The target is a MacB-like periplasmic core domain-containing protein from Streptomyces, possibly just one domain of it. Its site combines beta strands and neighbouring loops, offering both hydrophobic side chains and backbone groups available for hydrogen bonds.

Target sequence: MLAMAFSSTLVFMHTSEDHAGDRRRRAGIVADQVISAPDGLPSGTAARAGSVRGVAASVGLLRTGVLVPVGSGDGRWLRTASTQGVSGSGRDLAAVQDLDVRKGRLDALGPGRVAVDELLAKAAHARVGRRLALHLPDGTRLSTTVVAIYGRGLGIAELTLPRAALAGRVTSSFDSDVLVRDAEGADRKAVAAALGRSVSRSPTGTAKRRPRTRTGS

Starting binder, a nanobody: DVQLVESGGGLVQPGGSLRLSCAASGDISRFDRVGWYRQAPGKQRELVATISSAGKALYADSVKGRFTISRDNAKNTVYLQMNSLRPEDTAVYYCNAQRFDAAKPIEDYWGQGTLVTVSS

Numbering is sequential along each chain and follows no antibody scheme. All structures are computed, and each effect comes from comparing predicted interfaces, with nothing measured. Every substitution is made in the binder and judged against the parent sequence, the best design so far.

## Trial 1: R99T

What does R99T do in CDR3?

Result: A large predicted loss. Arg99 only grazes target Thr213, yet with threonine the binder cannot be placed reliably. So faint a contact does not explain the loss.

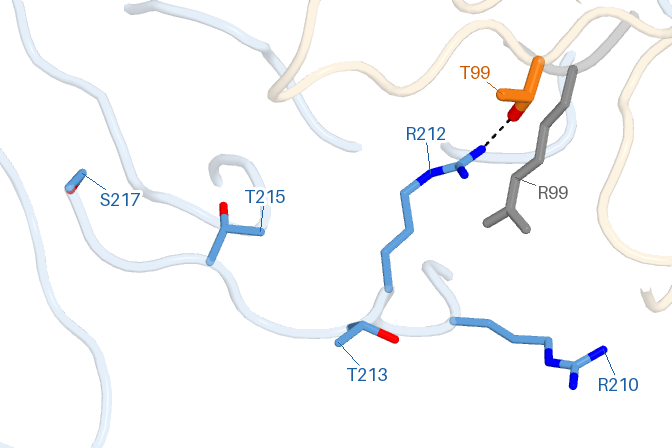
R99T near target Arg212 and Thr213, with the old side chain gray, the new one orange and target residues blue. These views use one predicted model apiece and draw its polar contacts as dashes; only those that persist from model to model count as bonds in the text.

## Trial 2: L58M

How does L58M fare in CDR2?

Result: It comes out behind in the prediction. Leu58 rests against target Leu78 and His135, while methionine keeps only His135. The branched leucine may fit better, outweighing a new backbone hydrogen bond from binder Ala102 to target Ser176.

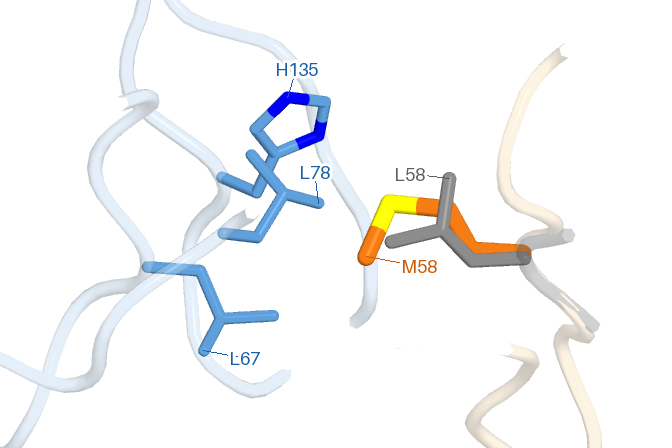
L58M beside target Leu67, Leu78 and His135.

## Trial 3: D32Y, S52Y, F100Y

What happens when D32Y, S52Y and F100Y put a tyrosine in each CDR?

Result: Predicted affinity decreases sharply. In the parent sequence, Asp32 hydrogen-bonds to target Thr171, Ser52 touches target Asp138, and Phe100 lies against target Thr64, Gly65 and Pro137. The variant has no dependable placement, and no single substitution can be blamed.

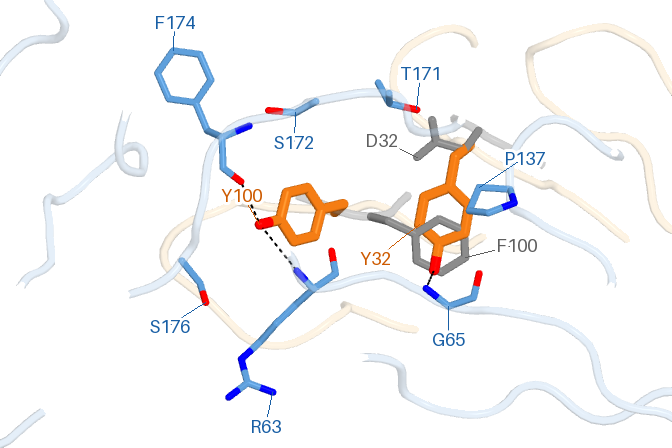
F100Y and D32Y with target Gly65, Pro137 and Thr171.

## Trial 4: A103F

What does the added ring of A103F bring to CDR3?

Result: A predicted loss. Alanine touches target Asp39, and phenylalanine reaches target Gly40 as well. The wider contact leaves the loss unexplained.

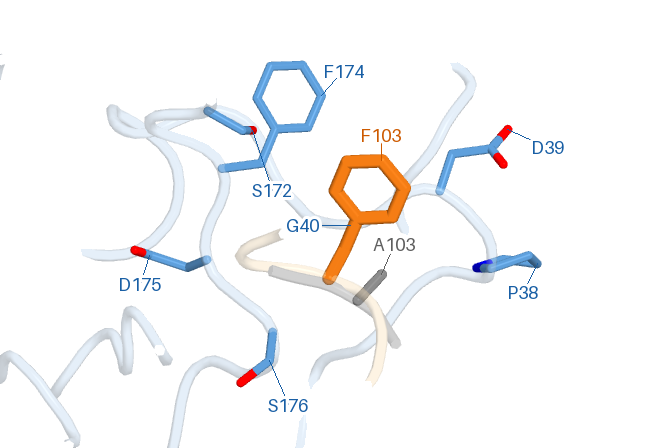
A103F near target Pro38, Asp39 and Gly40.

## Trial 5: R33I

How does R33I, which removes a charge from CDR1, compare?

Result: It comes out far behind in the prediction. Arg33 leans on target Leu67, whereas isoleucine yields no convincing complex. Its short, beta-branched shape may fit poorly here.

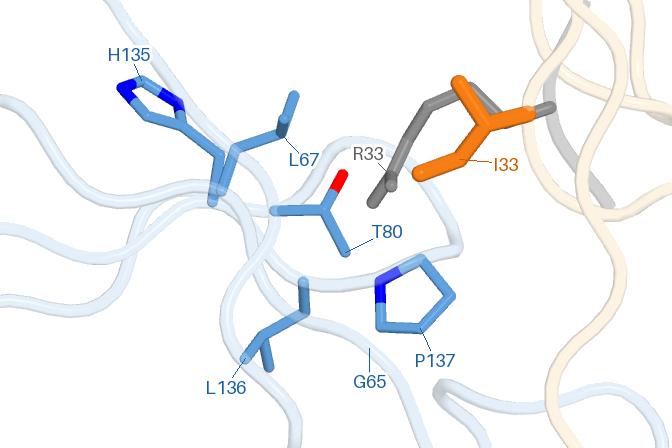
R33I overlaid on the parent sequence's pose, near target Gly65, Leu67 and His135.

## Trial 6: P105G

What follows when P105G loosens the CDR3 backbone?

Result: Predicted affinity increases greatly, and P105G is carried forward. Neither residue keeps a consistent contact, so glycine may act by letting the loop settle differently. Binder Asp32, Glu46 and Leu47 gain packing against target Thr171, Trp77 and Leu67, respectively, while binder Ala103 leaves target Asp39.

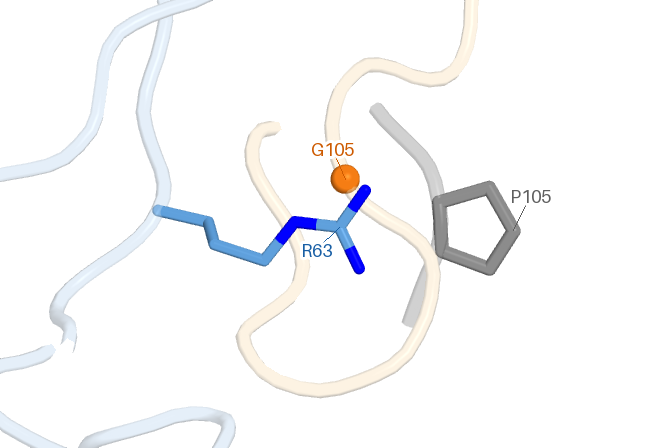
P105G with target Arg63.

## Trial 7: R33L

How does R33L fare in this new parent sequence?

Result: Predicted affinity decreases. Arg33 by now hydrogen-bonds to the backbone of target Gly65 and His135. Leucine preserves the packing against target Leu67 but has no polar group for those bonds, and the binder shifts. Hydrophobic contact alone seems insufficient here.

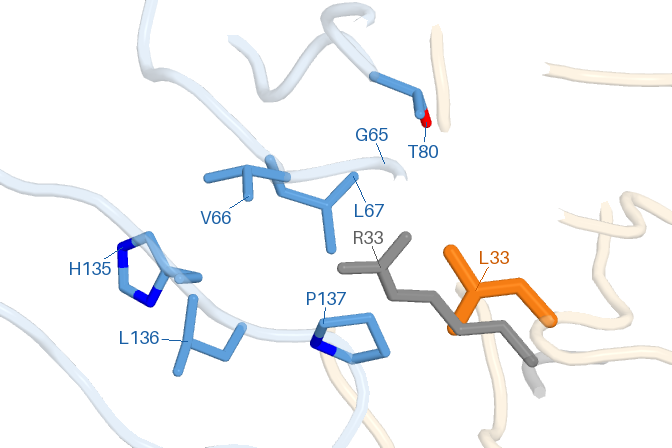
R33L among target Gly65, Leu67 and His135.

## Trial 8: S52H

What does the larger side chain of S52H do in CDR2?

Result: It brings a predicted loss. Serine touches target Asp138 and bonds to its backbone. Histidine instead bonds to the backbone of target Pro137 and Gly139 and touches all three residues. A small side chain may suit this loop better.

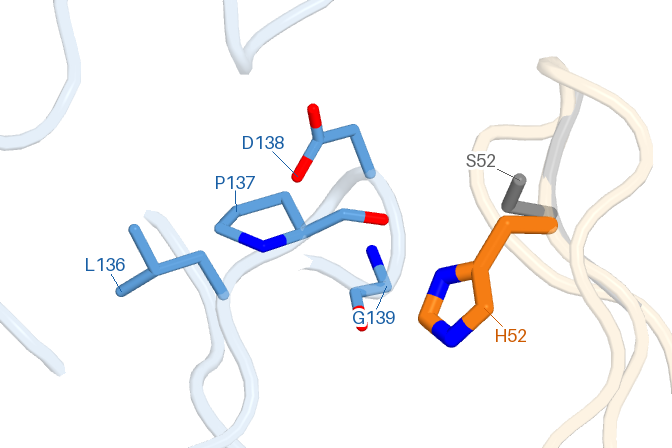
S52H against target Pro137, Asp138 and Gly139.

## Trial 9: A102S, A103V, D108N

What do A102S, A103V and D108N do together in CDR3?

Result: They come out ahead in the prediction, and all are kept. Ala102 rested on target Phe174, whereas serine touches target Arg63 and hydrogen-bonds to the backbone of target Arg63, Phe174 and Ser176. Binder position 103 still only skims the surface, and 108 makes no lasting contact. The new hydroxyl is a plausible cause, though this trial does not isolate it.

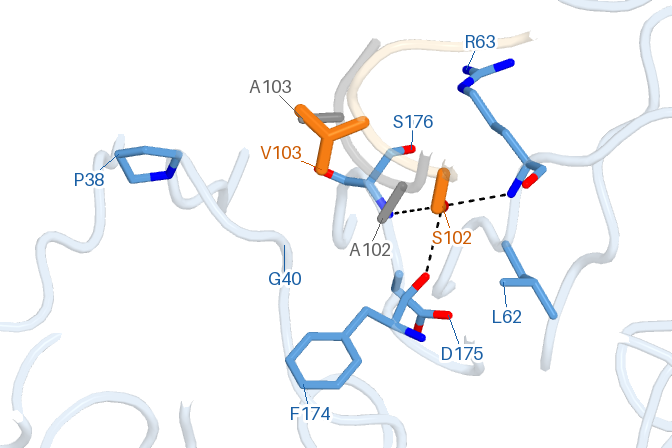
A102S and A103V near target Arg63, Phe174 and Ser176.

## Trial 10: S52D, K56R, S102L

How does the combination of S52D, K56R and S102L compare?

Result: Predicted affinity decreases steeply, and no reliable arrangement emerges. Leucine cannot make the hydroxyl bonds of Ser102, and Asp52 may be repelled by target Asp138, which serine contacted. Arginine also replaces the lysine lying against target Gly139, so the causes remain entangled.

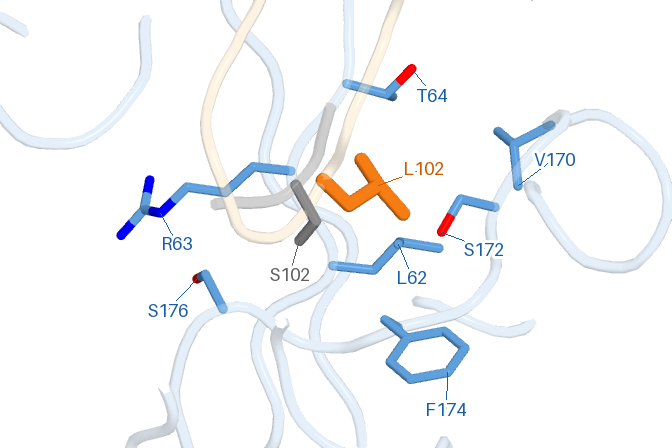
S102L overlaid on the parent sequence's pose, near target Arg63, Phe174 and Ser176.

## Trial 11: D32L, R99S, S102G

What is the effect of D32L, R99S and S102G?

Result: A large predicted loss, with the binder's position left uncertain. Gone are the side chains that bonded to target Thr171 (Asp32) and to the target backbone (Ser102). Arg99 had no stable contact, but its removal may also contribute.

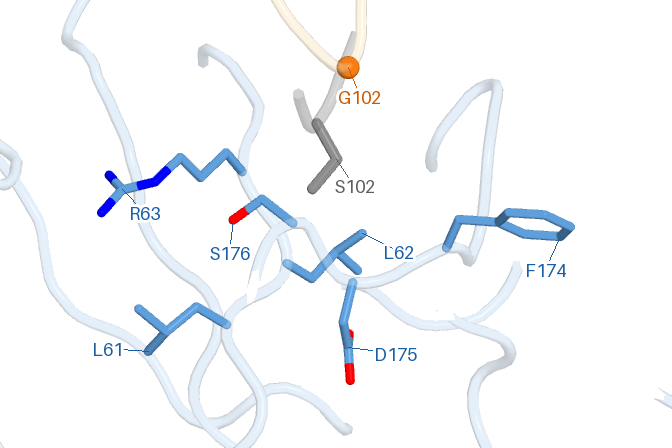
S102G beside target Arg63, Phe174 and Ser176.

## Trial 12: R33Y

What happens when R33Y places an aromatic ring in CDR1?

Result: A predicted gain, and R33Y joins the parent sequence. Like arginine, tyrosine meets target Leu67 and bonds to the backbone of target Leu136. It adds packing against target Pro137 and a bond to the backbone of target Gly139, suggesting that a ring with a polar tip suits this spot. Binder framework residues Ala60 and Asp61 also engage target Trp77 and Arg76, respectively.

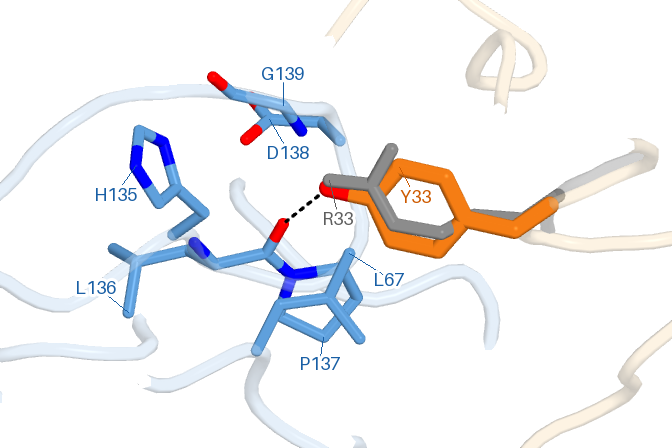
R33Y among target Leu67, Leu136, Pro137 and Gly139.

## Trial 13: S102A

How does S102A, a return to the starting residue, fare?

Result: It comes out far behind in the prediction. Alanine rests on target Phe174 but forfeits the bonds to the backbone of target Arg63, Phe174 and Ser176. Because only the hydroxyl is removed, this points strongly to its importance.

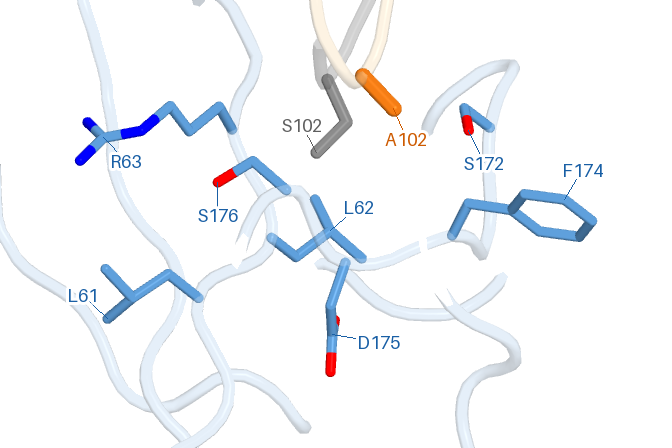
S102A with target Arg63, Phe174 and Ser176.

## Trial 14: Y33A, K56T, F100E

What follows from Y33A, K56T and F100E?

Result: Predicted affinity decreases greatly, and the complex cannot be modelled with confidence. Both rings that met target Pro137 disappear, as does the lysine against target Gly139. Burying glutamate may add a cost, but the effects cannot be separated.

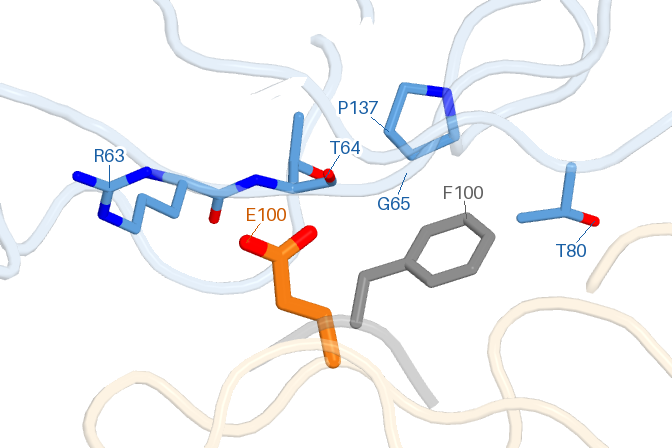
F100E overlaid on the parent sequence's pose, near target Thr64, Gly65, Thr80 and Pro137.

## Trial 15: S102G

What does S102G do on its own?

Result: It causes a large predicted loss. Serine's hydrogen bonds give way to glancing contact with target Arg63 and Ser176, and some framework contacts with target Arg76 and Trp77 lapse. As with alanine, the missing hydroxyl is the likely cause.

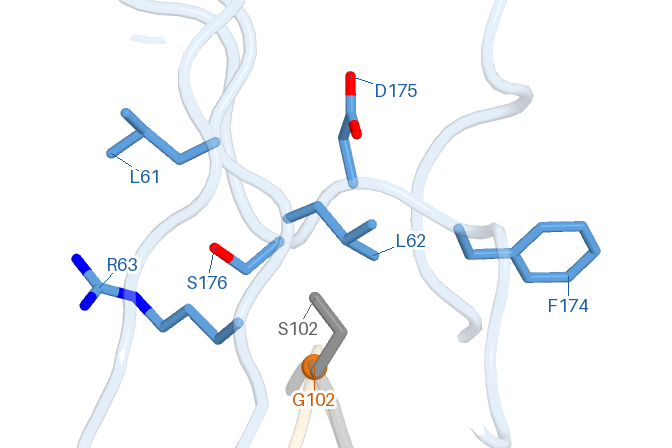
S102G near target Arg63, Phe174 and Ser176.

## Trial 16: Y33M, Q98S, I106H

How do Y33M, Q98S and I106H fare together?

Result: They come out far behind in the prediction. Of tyrosine's partners, methionine retains only target Leu67. Gln98 bonded to target Thr80, and Ile106 covered target Gly65, Thr80 and Ser82, but neither replacement holds a contact. Any of these changes could matter.

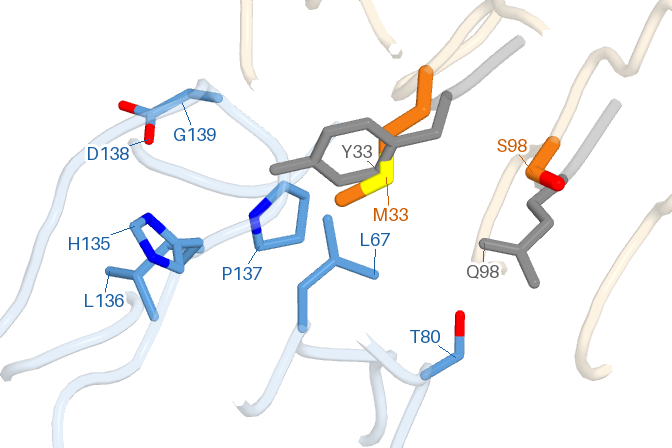
Y33M and Q98S with target Leu67, Thr80 and Pro137.

## Trial 17: K56S

What does shortening a CDR2 side chain with K56S do?

Result: Predicted affinity decreases. Lysine lies against target Gly139, which serine scarcely reaches, so length probably helps here.

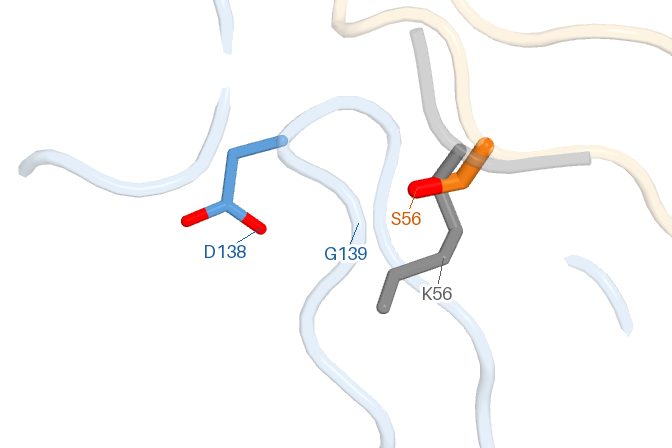
K56S beside target Asp138 and Gly139.

## Trial 18: F100Q, S102P, V103L

What do F100Q, S102P and V103L do to the CDR3 interface?

Result: The predicted loss is large. Glutamine bonds to the backbone of target Arg63 and still meets target Thr64, but loses the ring's contacts with target Gly65, Thr80 and Pro137. Proline lacks serine's hydrogen bonds, and leucine gives up valine's faint contacts. Each substitution's share is unknown.

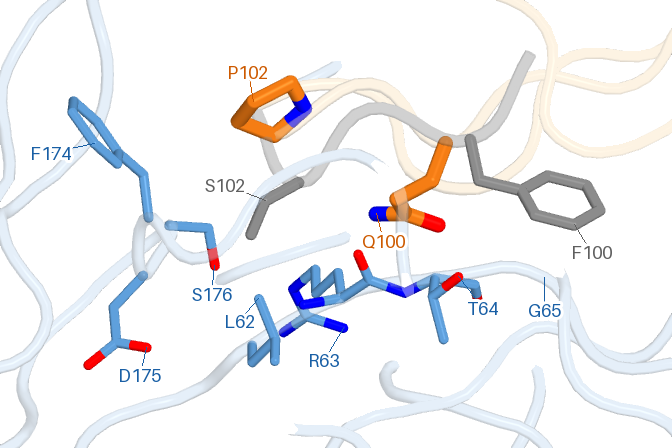
F100Q and S102P among target Arg63, Thr64, Gly65 and Ser176.

## What the predictions favor

The best design carries R33Y, A102S, A103V, P105G and D108N. It comes out far ahead of the start in the prediction, with a confidently modelled interface.

Final sequence: DVQLVESGGGLVQPGGSLRLSCAASGDISRFDYVGWYRQAPGKQRELVATISSAGKALYADSVKGRFTISRDNAKNTVYLQMNSLRPEDTAVYYCNAQRFDSVKGIENYWGQGTLVTVSS

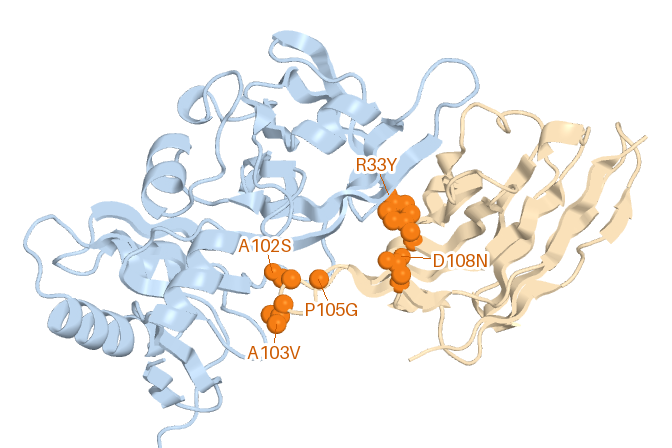
The whole final complex, with the target pale blue, the binder pale orange and side chains that differ from the start as orange spheres.

The predictions favor side chains that hydrogen-bond to the target's backbone while fitting its surface. In the binder, that means a small hydroxyl-bearing serine at 102 and a tyrosine at 33, whose ring also packs against target Leu67 and Pro137. They also prefer compact Ser52, long Lys56 and branched Leu58 in CDR2, and flexible Gly105 in CDR3.

Aromatic Phe100, polar Gln98 and hydrophobic Ile106 cover the strands around target Gly65 and Thr80, although they are only ever changed alongside other residues. Binder framework residues Glu46, Leu47, Ala60 and Asp61, never varied, meet target Arg76 to Leu78, with Asp61 forming a salt bridge to that arginine.

The predictions disfavor removing the hydroxyl at binder position 102, placing an aliphatic residue at 33, or adding a ring at 52 or 103. They also caution against replacing Arg99, even though it hardly meets the target.